A binder for this site on Rhythmically expressed gene 2 protein, from Hymenoptera, faced a mixed chemical surface. Acidic side chains lay among arginines, leucines and aromatic rings, mostly on helices. The problem was to cover the nonpolar groups while compensating any charges that lost contact with water.

Target sequence: MINRIRPRLVTFDVTGTLLMTKLEENYIKIGSQHGLLIEPRKLARSFKNNFAQLSKEHPIYGKHTGLGWKNWWRMIVHNVFKEQHASVSTDTLDKIADSLISCYSTSKCWYKYPGTVDLLDSLQKKNIVLGVISNFDQRLESILEDIRIRQYFTFVLTSYDFGKEKPSLSIFEEALRLMQYHSEKEILPQEAMHIGDKLDNDYFGAKSAGWNALLIKHDNKLDASKVPREDVFKNLKELQRHFD

The starting binder was a nanobody of 126 residues: EVQLVESGGGVVQPGGSLRLSCAASGFTLSYYIMHWVRQAPGKGPEWVSSIFGKRGKTLYADSVKGRFTISRDNSKNTLYLQMNSLRPEDTALYYCARTSYYPNDPSQIIGLINYSSQGTLVTVSS

Folding the sequences together gives this model.
């Protein structure tokens, strides 16, 4: 049950909240299609390290450094495969990168969590405006259309398009500014709610902007001890019941 | 595959009218922010007009307000620009464009274009 102050706007993160991916499975499959066998544990560590490094050197998928999101991802793919296959040709790496970038632009590499559609449909039927706020590159809207959930969202706000990312207050403020084109009545921060799976980016980021926030943890690895239990949900079905 | 195909350009006298069309395929027009952009000979691109989301709110550059009307037909997935009271300074290559985001300063739309059509030439001369 929603408390005495029902949100007029609910925004979602995407990755780890509404959609998941199978990183190791997708990389291994596409690598093997080009004759490269990769070890999944080394892949996972290499990806994590390269993601962290490129995020430092080229924040927001290279928007501000001029690298651009496509080359940003190509560098990760190249590094991850080269670390296990030092003599692989650049031509092979380019083909693998193009395949992965293409796959991750479509529903082929993205999967809905159980309950995603039911939740979005339920909230829409309650006349709650829905949006997306995600630290993501320019492909997000096309992904959401291909996986057939784009129609639920009034707007899709990415860090790449805006130029700043969660947990910055400014991206939450920007979501409210966008609402001026979609609603006659101003939406106040206390009338907005953000739902995501990241403690700092989503939960505390939204709270710091004066929004309501809920945390979804599809696995039990997330340390949520700093979050009130009533704000933490184990799956989207539980989250849907919260709004009933 | 996302495609935008425009038509309707041509030569017209000052004070005349033209209607541009932009047929979209591979996506649903009403989910995105659609624009008309023009590029006059020897100049950079200039934002002309936008239409938003399901409600179809419209915005216009000051230079075209009252003369141009952006619209769409969702059943045909087609965007339109009705241009009335045309002036020689409206001579340009006109193209339609899609973005996911509408910046506070519309001049920044050019840098946010996801897809655009090739353009259709409008020439206003006596």

Every structure and outcome described here came from prediction, and none was measured. Residues are numbered sequentially along each chain, without an antibody numbering scheme.

In the starting model, binder Tyr101 lay against target Leu157, Asp161, Phe162, Glu174 and Leu178 and hydrogen-bonded to Glu174. Binder Phe52, Lys57 and Tyr102 gathered around target Tyr181, while binder Tyr32 and Ser100 hydrogen-bonded to target Glu145 and Glu141, respectively.

## Round 1: N104Y

For N104Y, predicted binding to the target was lower. Binder Asn104 had only grazed target Arg177, and the tyrosine variant could not be placed reliably on the target. A rigid aromatic ring may have fitted poorly here. The starting sequence remained the working design.

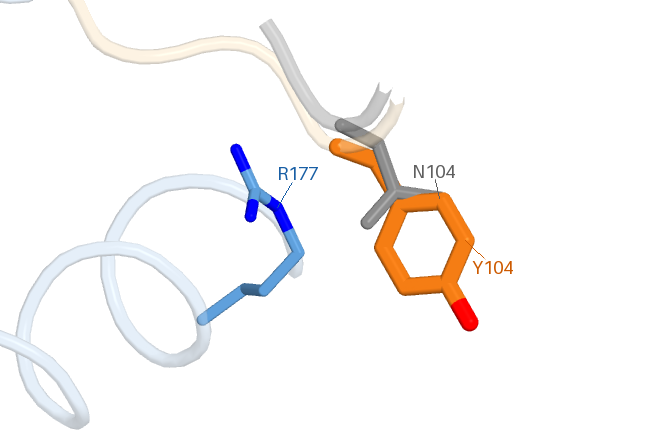
N104Y is shown beside target Arg177, with the old side chain gray, the new one orange and the target blue. Only one of the repeated predictions is pictured each time, with dashes for its possible hydrogen bonds; the text counts only contacts that most of the models share.

## Round 2: P103E

The P103E binder was predicted to bind more weakly than the working design. Binder Pro103 had made only marginal contact with target Arg177, and glutamate, despite its complementary charge, gave no dependable complex. Because proline restricts the backbone, its value may have lain in shaping the loop. It was retained.

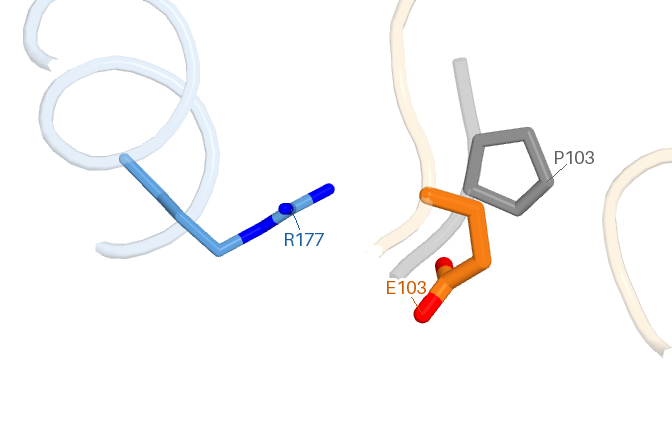
P103E is shown beside target Arg177.

## Round 3: T28Y and S100W

With T28Y and S100W together, computed affinity declined relative to the working design. Binder Thr28 had formed a backbone hydrogen bond with target Glu145, and Ser100 had bonded to target Glu141. With both small side chains replaced by large rings, the binding geometry became uncertain. Crowding was plausible, but neither change could be blamed individually, and both were dropped.

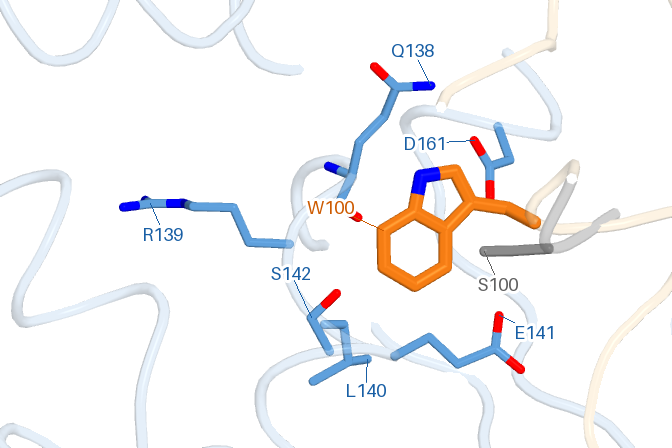
S100W, with the variant laid onto the earlier design's pose, is shown among target Gln138, Arg139, Leu140, Glu141, Ser142 and Asp161.

## Round 4: N104A

For N104A, predicted binding held about steady. Alanine rested against target Arg177, which asparagine had scarcely reached, and binder Leu59 gained contact with target Tyr181. The asparagine amide therefore seemed dispensable, and the added packing brought no clear benefit. The working design stayed as it was.

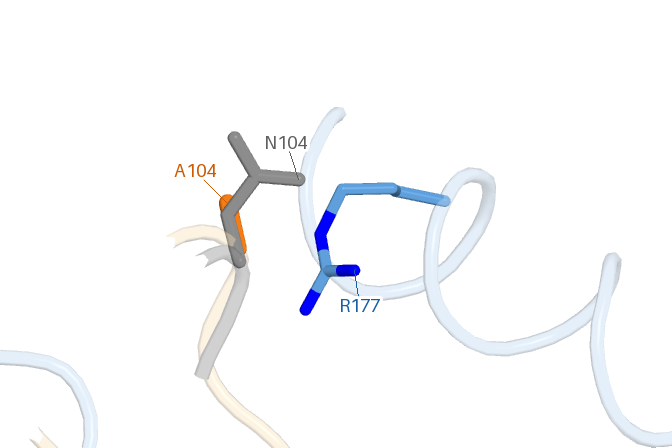
N104A is shown beside target Arg177.

## Round 5: N104R

The N104R binder was predicted to bind more strongly than the working design. Where asparagine had contributed little, Arg104 formed a salt bridge with target Glu174 and lay against target Arg177. Elsewhere, binder Tyr32, Phe52 and Leu59 gained contacts with target Arg150, His182 and Tyr181, respectively.

Alanine had also touched Arg177 without benefit, so the salt bridge was the likelier source of the gain. Arginine's long, flexible side chain apparently reached the carboxylate well enough to outweigh repulsion from the nearby positive charge. N104R was carried forward.

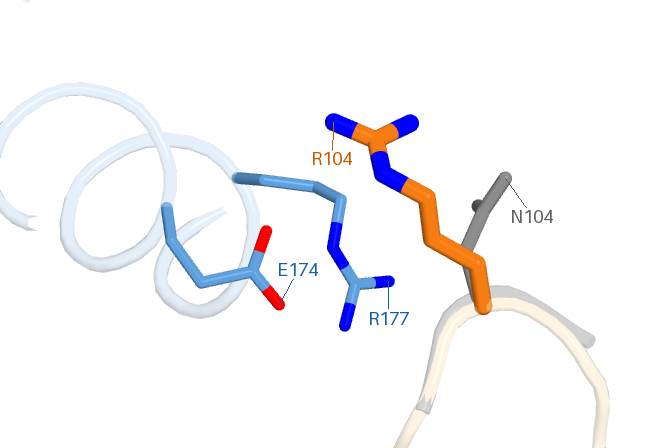
N104R is shown with target Glu174 and Arg177.

## Round 6: S100K

The S100K variant's computed affinity fell far below that of the working design. Binder Ser100 had both touched and hydrogen-bonded to target Glu141, whereas lysine yielded no trustworthy arrangement. A positive charge might seem suited to this acidic neighbourhood, but the result suggested that fit mattered more than charge. Serine stayed.

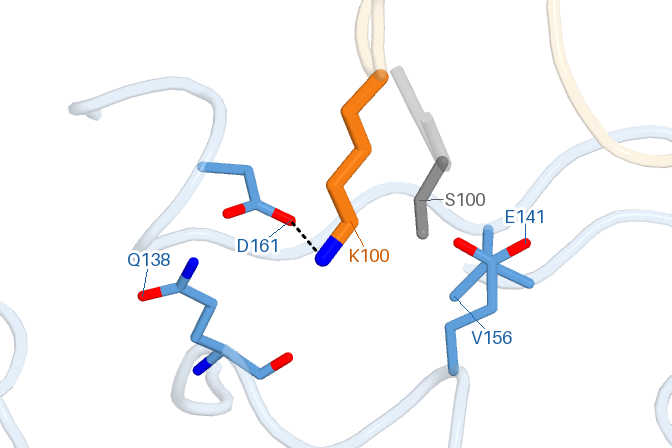
S100K is shown with target Gln138, Glu141, Val156 and Asp161.

## Round 7: Y32D

For Y32D, predicted binding was much lower. Binder Tyr32 had rested against target Glu141 and Arg150, and the aspartate variant had no well-defined placement. The change removed a broad packing surface and probably brought a negative charge near target Glu141 and Glu145. Either effect could have contributed, and tyrosine was kept.

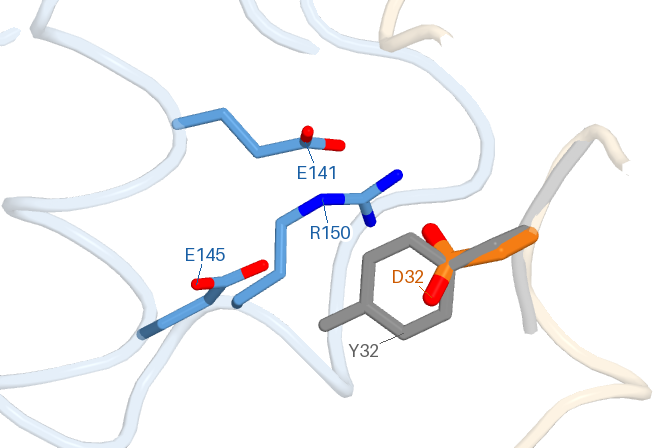
Y32D, with the variant laid onto the earlier design's pose, is shown with target Glu141, Glu145 and Arg150.

## Round 8: S100H

The S100H binder was expected to bind far more weakly than the working design. No reliable complex emerged to show whether histidine could replace serine's bond to target Glu141. Histidine can form hydrogen bonds, but its ring may have been too bulky to do so here. The change was discarded.

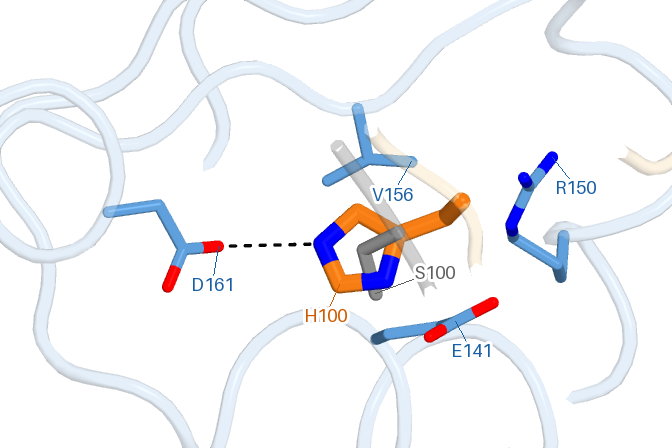
S100H is shown with target Glu141, Arg150, Val156 and Asp161.

## Round 9: S100N and Y102V

With S100N and Y102V, modelled affinity declined relative to the working design. Binder Asn100 still touched target Glu141 but lacked serine's hydrogen bond. Val102, like the tyrosine it replaced, contacted target Tyr181 and made a backbone hydrogen bond with target Arg177.

The surrounding interface also shifted. Binder Arg98 lost a salt bridge to target Glu141, and binder Tyr32 and Phe52 parted from target Arg150 and His182, respectively. Binder Thr28 gained a backbone hydrogen bond with target Glu145, and binder Tyr31 settled against Arg150. The lost bonds to Glu141 offered a possible explanation, although the two changes could not be separated. Neither was kept.

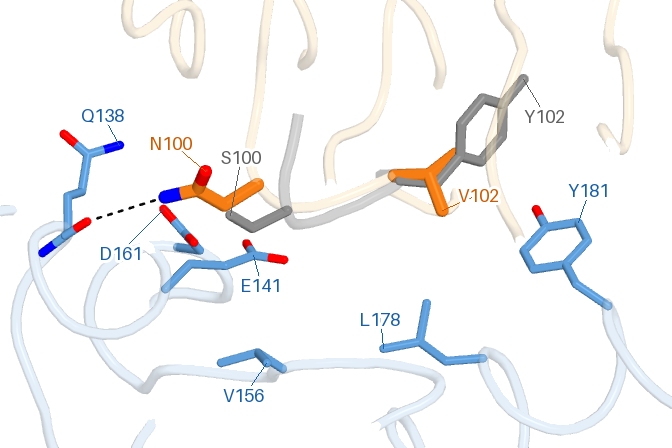
S100N and Y102V are shown with target Gln138, Glu141, Val156, Asp161, Leu178 and Tyr181.

## Round 10: F52I

For F52I, predicted binding was much higher. Binder Phe52 had contacted target Tyr181 and His182, whereas isoleucine touched only Tyr181. Binder Arg55, however, now lay against His182 and formed a salt bridge with target Glu184.

The smaller, branched side chain may have preserved nonpolar contact while making room for its neighbour. On that reading, a residue could improve an interface while touching less of the target itself. F52I joined N104R in the working design.

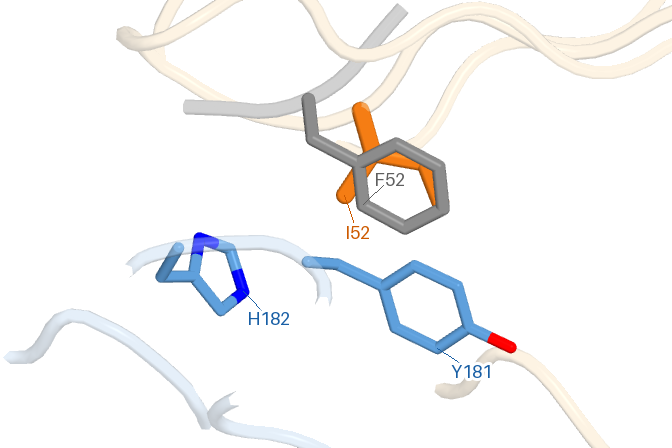
F52I is shown with target Tyr181 and His182.

## Round 11: Y31N and G111L

The binder carrying Y31N and G111L was predicted to bind more strongly than the working design. Binder Tyr31 had by then only brushed target Arg150, whereas Asn31 made a backbone hydrogen bond with it. Binder position 111 stayed in glancing contact with target Gln138, whether glycine or leucine.

The hydrogen bond may have helped, but tyrosine had made one in the starting model, so it was not unique to asparagine. Neither change was tested alone, and both were carried forward.

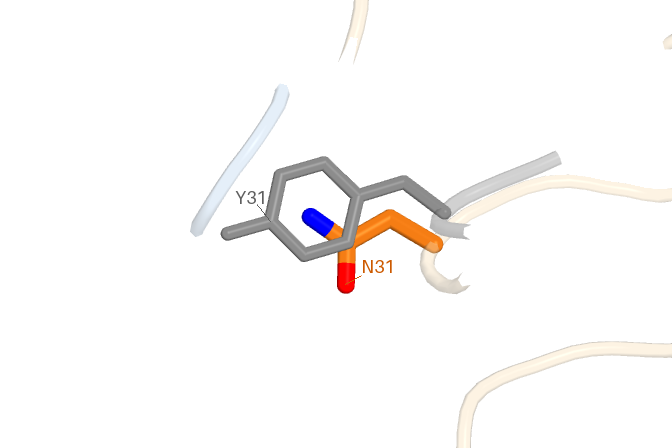
Y31N is shown with no target residue close enough to be drawn.

## Round 12: S100Q

The S100Q variant's computed affinity dropped below that of the working design. Glutamine still touched target Glu141, but now hydrogen-bonded to its backbone, and also contacted and bonded to target Asp161. Meanwhile, binder Asn114 lost a hydrogen bond to target Gln138. The longer side chain apparently gained partners at the expense of a better local arrangement, and it was not adopted.

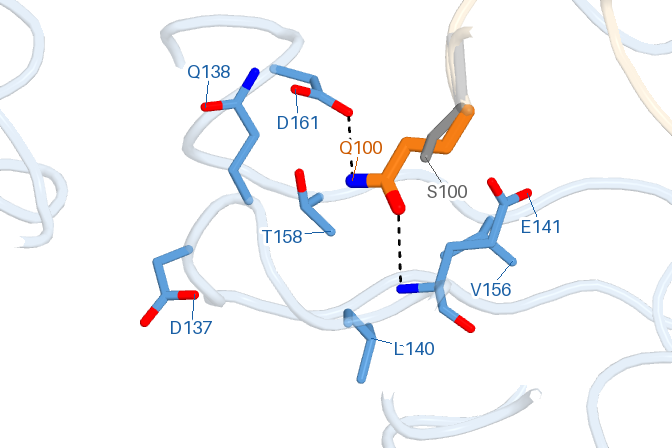
S100Q is shown with target Asp137, Gln138, Leu140, Glu141, Val156, Thr158 and Asp161.

## Round 13: S100M

For S100M, predicted binding was far lower, and the complex could not be modelled with confidence. Methionine added length and removed the hydroxyl suited to bonding with target Glu141. A larger, nonpolar group was probably a poor match for this polar spot. Serine again remained.

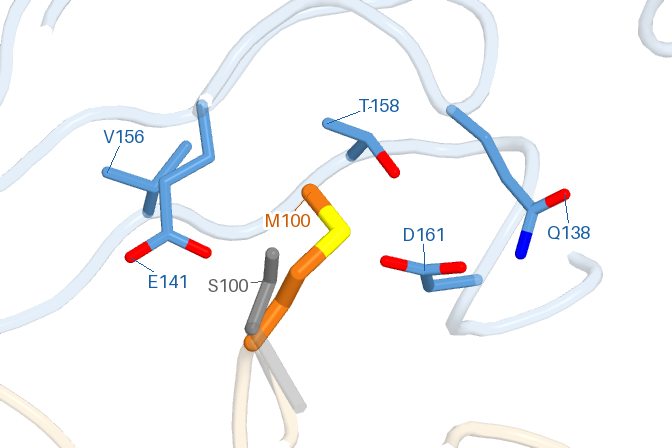
S100M is shown with target Gln138, Glu141, Val156, Thr158 and Asp161.

## Round 14: R98Y and Y101F

With R98Y and Y101F, the binder was expected to bind far more weakly than the working design. Binder Arg98 had formed salt bridges with target Glu141 and Glu145, while Tyr101 had covered the patch around target Phe162 and bonded to Glu174. The variant, whose placement was uncertain, lacked both the charge and the hydroxyl that had served these glutamates. Their separate contributions remained unknown, and both changes were dropped.

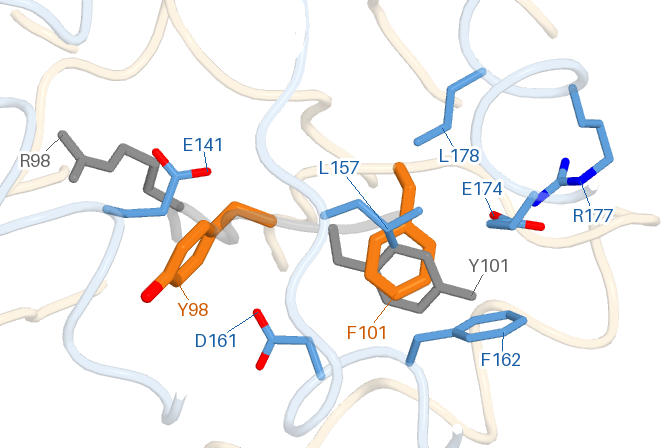
R98Y and Y101F are shown with target Glu141, Leu157, Asp161, Phe162, Glu174, Arg177 and Leu178.

## Round 15: Y102W

The Y102W variant's modelled affinity declined relative to the working design. Tryptophan preserved the backbone hydrogen bond with target Arg177 and the contact with target Tyr181, and added a hydrogen bond to the latter. Binder Asn114, however, lost its bond to target Gln138. This exchange did not clearly explain the decline. Tyrosine was retained.

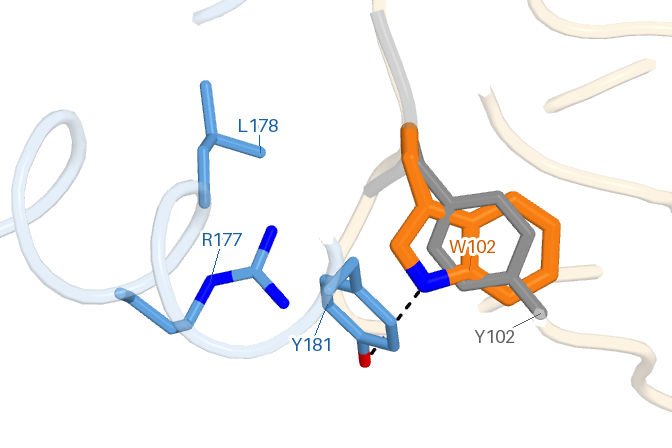
Y102W is shown with target Arg177, Leu178 and Tyr181.

## The final design and the target's preferences

The best design combined Y31N, F52I, N104R and G111L. Its interface was modelled with confidence, and its predicted binding was far stronger than at the start.

Final sequence: EVQLVESGGGVVQPGGSLRLSCAASGFTLSNYIMHWVRQAPGKGPEWVSSIIGKRGKTLYADSVKGRFTISRDNSKNTLYLQMNSLRPEDTALYYCARTSYYPRDPSQIILLINYSSQGTLVTVSS

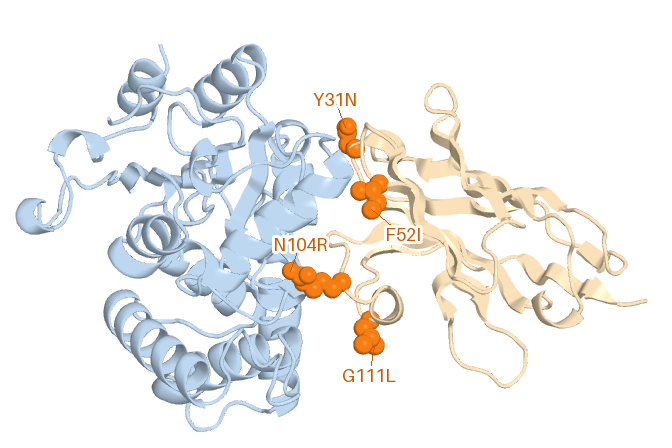
The final complex is shown with the target pale blue, the binder pale orange and the side chains that differ from the start as orange spheres.

The predictions favored a binder that met the target's glutamates with well-placed arginines: Arg98 for Glu141 and Glu145, Arg104 for Glu174, and Arg55 for Glu184. They also favored tyrosines at binder positions 32 and 101, which combined ring packing with hydrogen bonds to acids. Around target Tyr181, the preferred arrangement had a compact hydrophobic residue at binder position 52 and tyrosine at 102, supported by Lys57 and Leu59. Binder Asn31 and Leu111 were favored as a pair.

Binder position 100 was best served by a small hydrogen-bond donor, since every variant replacing serine with something larger fared worse. The predictions also argued against acidic residues in place of Tyr32 or Pro103, tyrosine at 104, tryptophan at 102, and removing the Arg98 charge and Tyr101 hydroxyl together. Extra contacts or a complementary charge did not suffice by themselves, and seemed to help only where the side chain fitted among its neighbours.